Editing a nanobody against a Streptomyces SseB N-terminal domain protein

Target, SseB protein N-terminal domain-containing protein from Streptomyces: MSRLPDQPAPSAPWGPEVLEAVRATPAPLYAVALPDTAGHGWNISLLDGGGEVRDAFTATDLEEADRGLQQRGYLSMAAAMGRGWERLTPNRHESRHGTPVFRDPGEPL

Starting nanobody, numbered sequentially along the chain: EVQVVESGGGLVQPGGSLRLSCAASGFTFTNTYQLMAWYRQAPGNQHERVAIISDEGNPLYRDSVKGRFTISRDNAKNTGYLQMNSLKSEDTAVYYCATIFIDKDNDGNVEFYWGQGTQVTVSS

Structure prediction before any mutation:
Amino acid sequence: MSRLPDQPAPSAPWGPEVLEAVRATPAPLYAVALPDTAGHGWNISLLDGGGEVRDAFTATDLEEADRGLQQRGYLSMAAAMGRGWERLTPNRHESRHGTPVFRDPGEPL
Amino acid sequence: EVQVVESGGGLVQPGGSLRLSCAASGFTFTNTYQLMAWYRQAPGNQHERVAIISDEGNPLYRDSVKGRFTISRDNAKNTGYLQMNSLKSEDTAVYYCATIFIDKDNDGNVEFYWGQGTQVTVSS
């Protein structure tokens, strides 16, 4: 309980840039990539329109992150359009990336 | 009324080639991204995406088909293609074309239209 106001498990606190991107996305979900504490990869969080974490995993790079989303039944705009993830922190030292995410249309019926 | 029709399936030996075609028609969507994709399903398995290509021509492949399959599209004819080379028995499946419209507006609407499928059988 000591972390409830500032650090909801298992998500990281979201800055205003991430929350603005989530609200502005035309997709039902948004993926954000934060550098991991070891500095060798990314923590991937899949957010709904309210900023709530629906899934999370790790990846060594953003291409592996897209494969991880696809394995979970999702498709990012970055992968689908071949445009790469958007850098969300142009005015910060911390590198954060994001992309809109859709349910993969070919999920089993 | 959107229509999606696949063709080009058949029976081939391992190492052979097939070219699938997907003709899409009957849509008037505006302000959308339009993607074309190939999915496949073998008996007893889940559907899996094989390849997808954006309206700008950027392809994305399943790892197991990279280097063997090539997706392409002709936007003027609303037709997509899947060139399948070096075919293996595990490629045996019904292949489905899909055309996918993703609304650029903030409602997140995605519309998905399947074809009826074309059988690909790789057997010695």

All structures and binding outcomes described here are computed predictions, not measurements.

1. What does I100A do in the binder's CDR3? Result: Computed binding goes down, and the starting design remains the template for further edits. I100 rests against target P105, whereas the alanine mutant cannot be placed reliably on the target. A lone methyl group is probably too short to reach the proline ring.

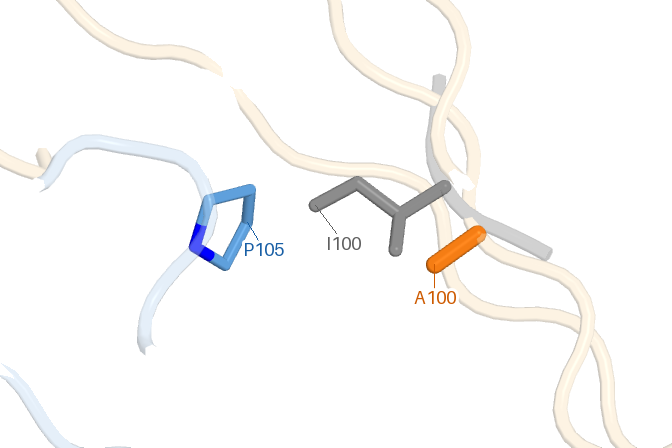
I100A beside target P105, with the old side chain in gray, the new one in orange and the target in blue. In every panel, a dashed line is a polar contact in that particular model; the text goes by what most predictions agree on, which may be fewer bonds.

2. How does D105Q, which removes a charge from CDR3, fare? Result: Computed binding is about the same, so the template stays. Aspartate and glutamine both only graze target P26. A backbone hydrogen bond between binder G108 and target P26 disappears at little apparent cost.

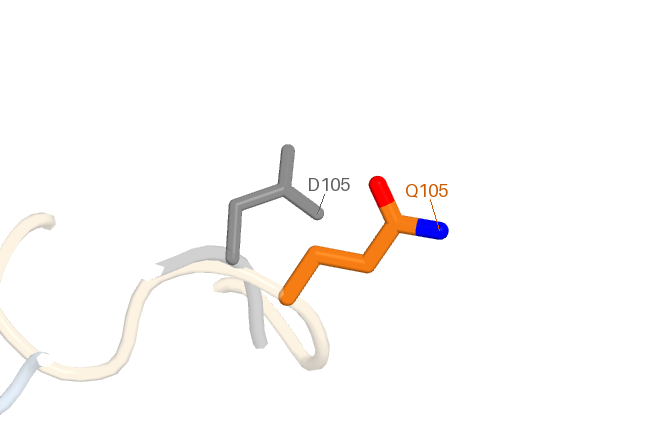
D105Q, with no target residue near enough to be drawn.

3. What happens when D55Y puts an aromatic ring in CDR2? Result: The mutant is expected to be a weaker binder and is set aside. D55 only brushes target M81, yet with tyrosine no dependable binding arrangement emerges. That faint contact does not explain the drop, though the added bulk or lost charge might.

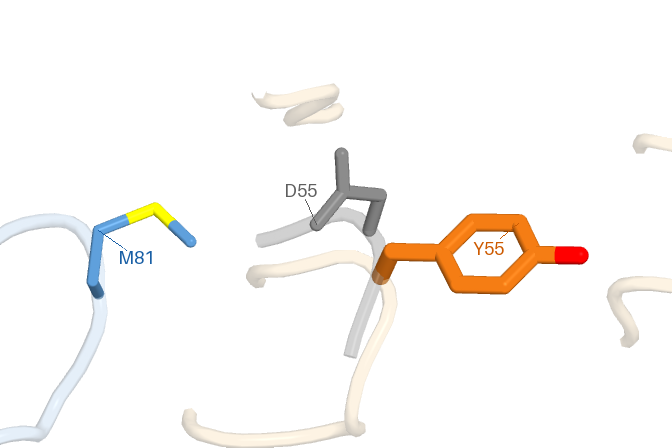
D55Y beside target M81.

4. What comes of Y33Q/I100L, in CDR1 and CDR3? Result: Computed binding goes down, and neither edit is kept. In the template, Y33 lies against target M77 and M81, and I100 against target P105; the mutant's placement is uncertain. Glutamine may cover the methionines less well than a ring, or leucine may have the wrong shape for the proline, but the effects cannot be separated.

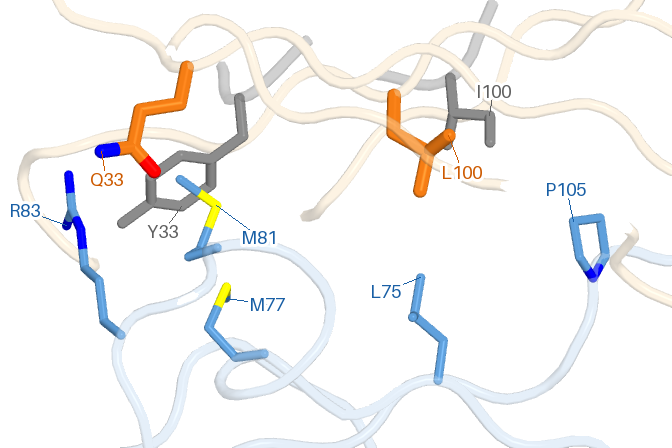
Y33Q/I100L with target L75, M77, M81, R83 and P105.

5. How does the binder respond to D107L in CDR3? Result: Computed binding goes up, and this mutant becomes the template. Aspartate scarcely reaches target P26, while leucine settles against target P100 and the binder shifts on the target. A nonpolar side chain probably suits the proline ring, where burying a charge would be costly.

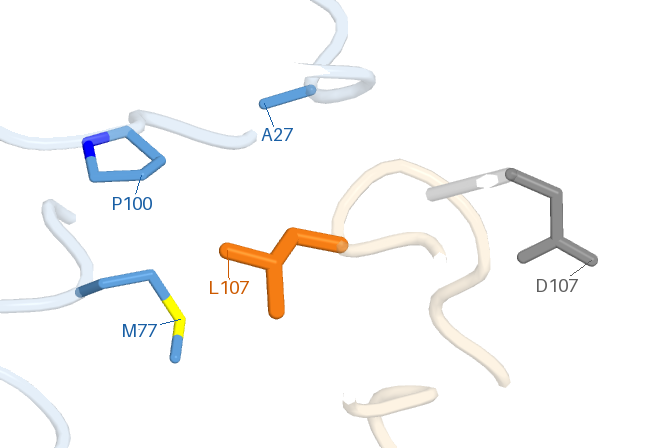
D107L with target A27, M77 and P100, the old binder overlaid on the new pose.

6. What does exchanging an acid for an amide, E111Q, do in CDR3? Result: The mutant is expected to be a stronger binder, so E111Q joins D107L in the template. Glutamate has no consistent contact, but glutamine lies against target L4 and hydrogen-bonds to the backbone of target P5, Q7 and A9. Binder N109 also gains a hydrogen bond to the target's P5 backbone and a contact with its D6. The likely reason is that an amide can donate hydrogen bonds to backbone carbonyls, which a carboxylate cannot.

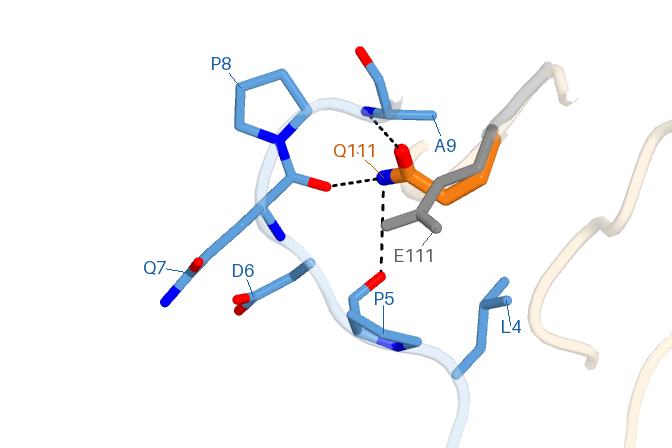
E111Q with target residues L4 through A9, the old binder overlaid on the new pose.

7. What about N31Y/V110G, in CDR1 and CDR3? Result: Computed binding goes down sharply, and the pair is dropped. N31 has no lasting contact, and tyrosine there merely skims target R3. Glycine gives up the contact of V110 with target F102 and may also loosen the loop. That is a plausible cause, though neither edit is tested alone.

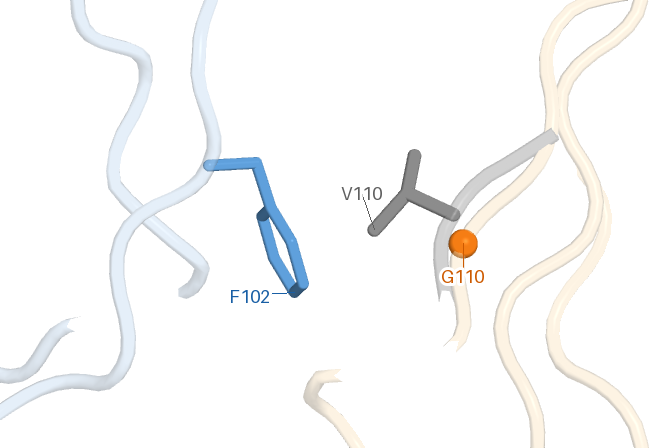
V110G beside target F102.

8. What follows from Y113G at the end of CDR3? Result: A much weaker binder is expected, and the template is unchanged. Y113 lies against target A9 and P10, and without it the binder has no convincing placement. Aromatic rings pair well with proline, so this one may help hold the target's N-terminal stretch, while glycine could also unsettle the base of CDR3.

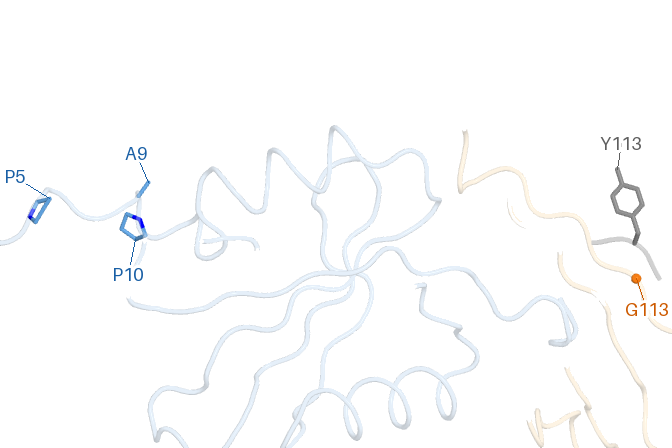
Y113G with target P5, A9 and P10.

9. How does L107M in CDR3 compare with the template? Result: Computed binding holds about level, and leucine stays. Methionine keeps the contact with target P100 and also reaches target M77, without evident gain. Either nonpolar side chain seems adequate for this patch.

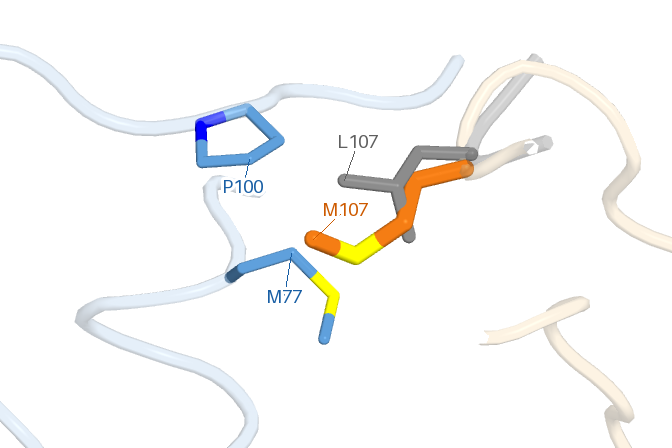
L107M with target M77 and P100.

10. What is the effect of D103L in CDR3? Result: Computed binding goes down, so aspartate is retained. D103 forms a salt bridge with target R3, whereas leucine finds no stable partner. Binder N109 also loses its hold on target P5 and D6, and binder Q111 its hydrogen bond to target Q7. Unlike the aspartate replaced at 107, this one has a charged partner and may help align the target's N-terminal stretch.

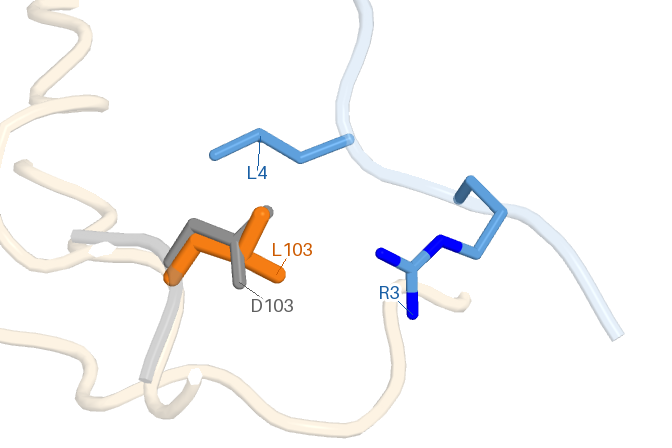
D103L with target R3 and L4.

11. What happens with F29T/Y33N, both in CDR1? Result: This mutant is expected to be a weaker binder and is not kept. F29 presses against target L4 and P5, while threonine only grazes target S2 and R3. Binder T30 loses its contacts with target M1 and S2, and binder D103 its salt bridge to target R3. Asparagine at 33 still meets target M77 and M81, so the contacts point toward F29T, without isolating it.

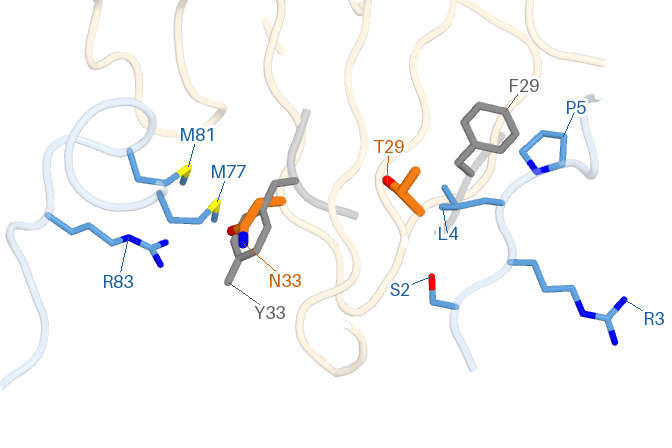
F29T/Y33N with target S2 through P5, M77, M81 and R83.

12. How does T28N in CDR1 fare? Result: Computed binding is essentially unchanged, and the template keeps threonine. T28 lightly touches target M1 and S2; N28 sits against that methionine and makes a backbone-to-backbone hydrogen bond with the serine. The salt bridge from binder D103 to target R3 is lost, perhaps offsetting the gain.

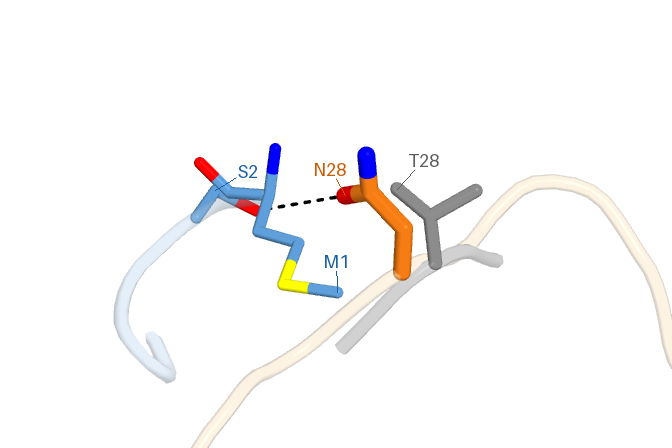
T28N with target M1 and S2.

13. What does I52Y do in CDR2? Result: Computed binding goes down steeply, and the edit is discarded. I52 makes only glancing contact with target L75, and the tyrosine mutant cannot be positioned with confidence. Light contact need not mean spare room: the larger ring may crowd the target or neighboring binder residues.

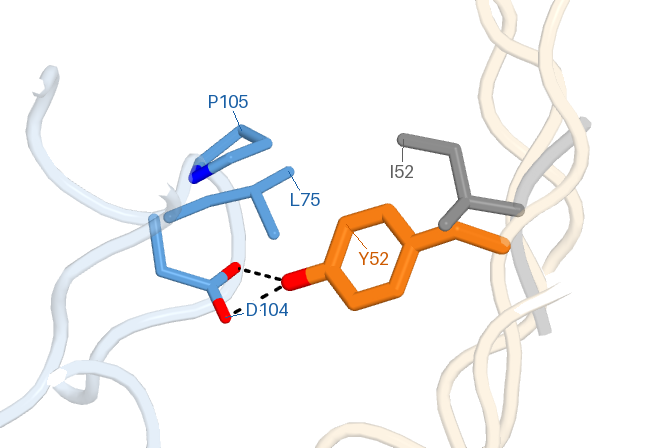
I52Y with target L75, D104 and P105.

14. What is the outcome of S54V/L60N in CDR2? Result: The mutant is expected to be a far weaker binder, so the template stands. S54 sits against target M81 and L60 against target A79, but the mutant yields no trustworthy complex. Branched valine may be too bulky, or asparagine too polar for the alanine; either or both could be responsible.

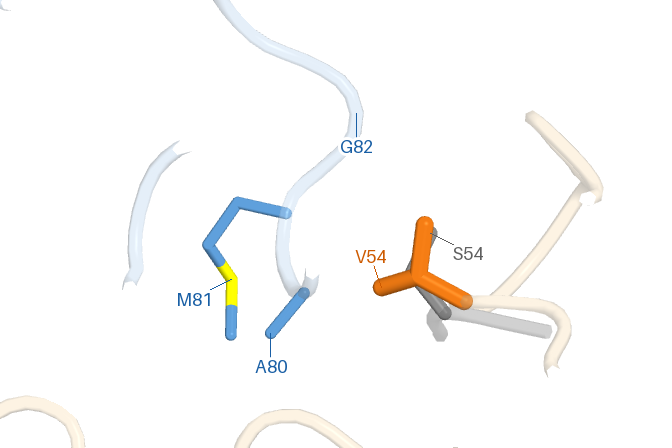
S54V with target A80, M81 and G82.

15. How does I52V/F112N, in CDR2 and CDR3, turn out? Result: Computed binding goes down, and both edits are left behind. Valine loses the faint contact with target L75. F112 spans target F102 and P105, whereas asparagine keeps only the proline. Other contacts rearrange: binder L35 leaves target A80 and M81, for example, while binder N58 gains a hydrogen bond to the target's A80 backbone. Reduced nonpolar packing may explain the drop, with each edit's share unknown.

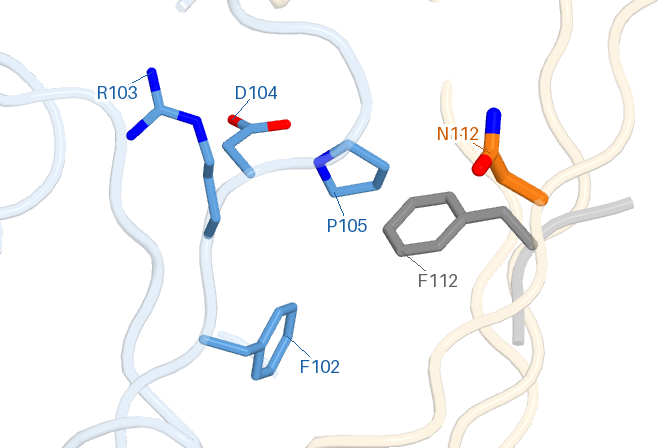
F112N with target F102, R103, D104 and P105.

16. What comes of E56D/F101P, in CDR2 and CDR3? Result: A weaker binder is expected, and the template stays as it is. The shorter acid at 56 preserves the salt bridge to target R83. Proline loses the contact of F101 with target L4, and binder F29 and T32 lose target P5 and L4, respectively. Removing the aromatic ring and constraining the backbone seems the likelier cause, although the pairing leaves this open.

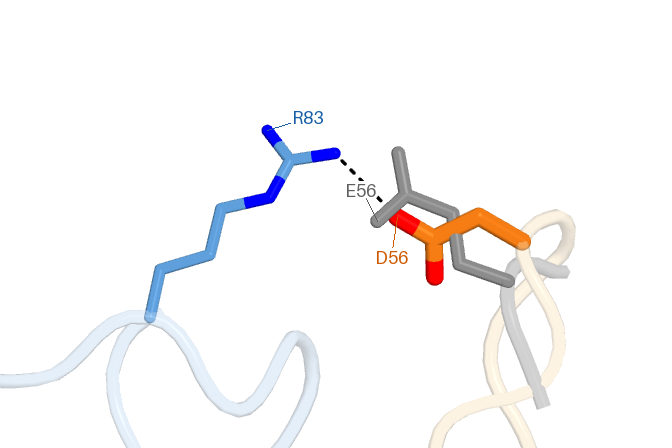
E56D beside target R83.

17. What does Q111I do in CDR3? Result: Computed binding goes down, so glutamine remains. Isoleucine still touches target L4 but cannot make glutamine's hydrogen bonds to the backbone of target P5, Q7 and A9. Since glutamate also does worse, the advantage appears to come from the amide itself, beyond simply being uncharged.

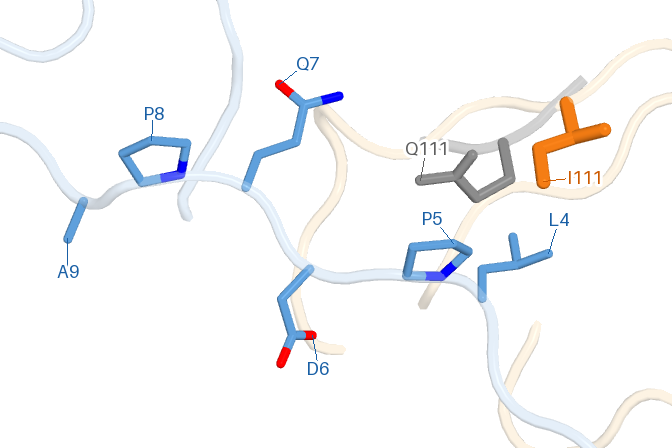
Q111I with target residues L4 through A9.

18. How does the binder respond to Y33W/D55E, in CDR1 and CDR2? Result: Computed binding goes up, and both edits enter the template. Tyrosine contacts target M77 and M81, while tryptophan spans target M77 and P100. Binder L35 trades target M81 for F102, and binder N109 gains target L4. Glutamate at 55 loses aspartate's slight contact with target M81. The broader ring may fit this nonpolar patch better, but a contribution from D55E cannot be excluded.

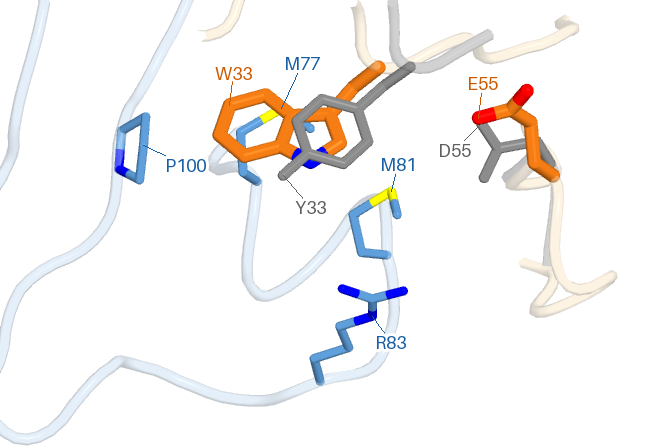
Y33W/D55E with target M77, M81, R83 and P100.

19. What is the effect of F29K in CDR1? Result: Computed binding goes down by a large margin, and phenylalanine is kept. F29 lies against target L4 and P5, while lysine makes no persistent contact. The binder shifts: its T30 loses hydrogen bonds to target S2, its T32 leaves target L4, and its L107 picks up target P26 and A27. As the mutant containing F29T also suggests, a polar side chain is probably a poor substitute for this ring.

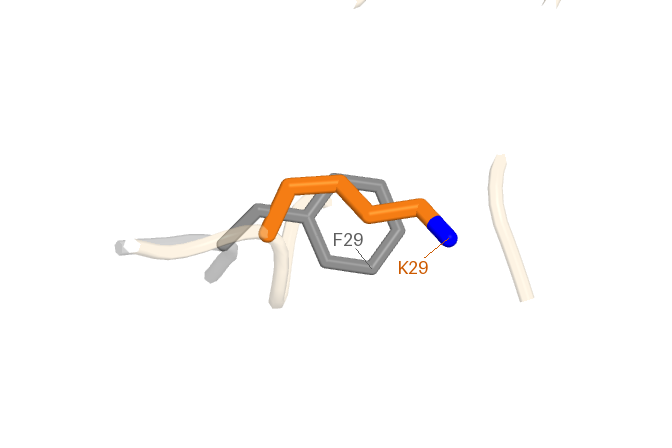
F29K, with the old binder overlaid on the new pose and no target residue near enough to be drawn.

The best design overall is mutant 18, which carries Y33W/D55E/D107L/E111Q. It is expected to be a much stronger binder than the starting design, and its interface is predicted with moderate confidence.

Final sequence: EVQVVESGGGLVQPGGSLRLSCAASGFTFTNTWQLMAWYRQAPGNQHERVAIISEEGNPLYRDSVKGRFTISRDNAKNTGYLQMNSLKSEDTAVYYCATIFIDKDNLGNVQFYWGQGTQVTVSS

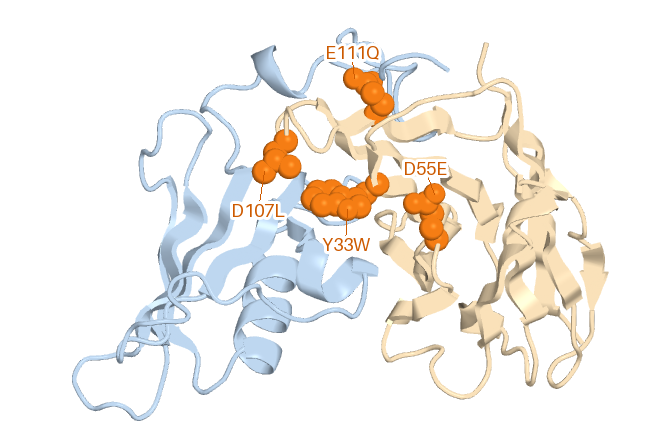
The whole final complex, with the target in pale blue, the binder in pale orange and the side chains that differ from the start as orange spheres.

What does this target want from a binder? Along the target's N-terminal stretch, the predictions favor aromatic rings combined with specific polar contacts. Binder F29 and F101 cover target L4, glutamine at 111 hydrogen-bonds to the target backbone, and aspartate at 103 pairs with target R3. Keeping binder Y113 is also strongly favored.

On the target surface formed by M77, P100, F102 and P105, the predictions favor nonpolar side chains: leucine or methionine at binder position 107 and isoleucine at 100. Binder W33, V110 and F112 fit this pattern, though their evidence comes from paired edits, as does that for S54 and L60 against the target's helix. Binder R49 and E56 add modelled salt bridges to target D104 and R83, but no mutant removes either charge.

The predictions disfavor lysine at binder position 29, tyrosine at 52 or 55, and nonpolar replacements at 103 or 111. Mutants that put alanine, glycine or proline in place of CDR3 packing residues all have lower computed binding. Replacing an acid is favored where it has no charged partner and the new side chain gains a suitable contact, as at 107 and 111.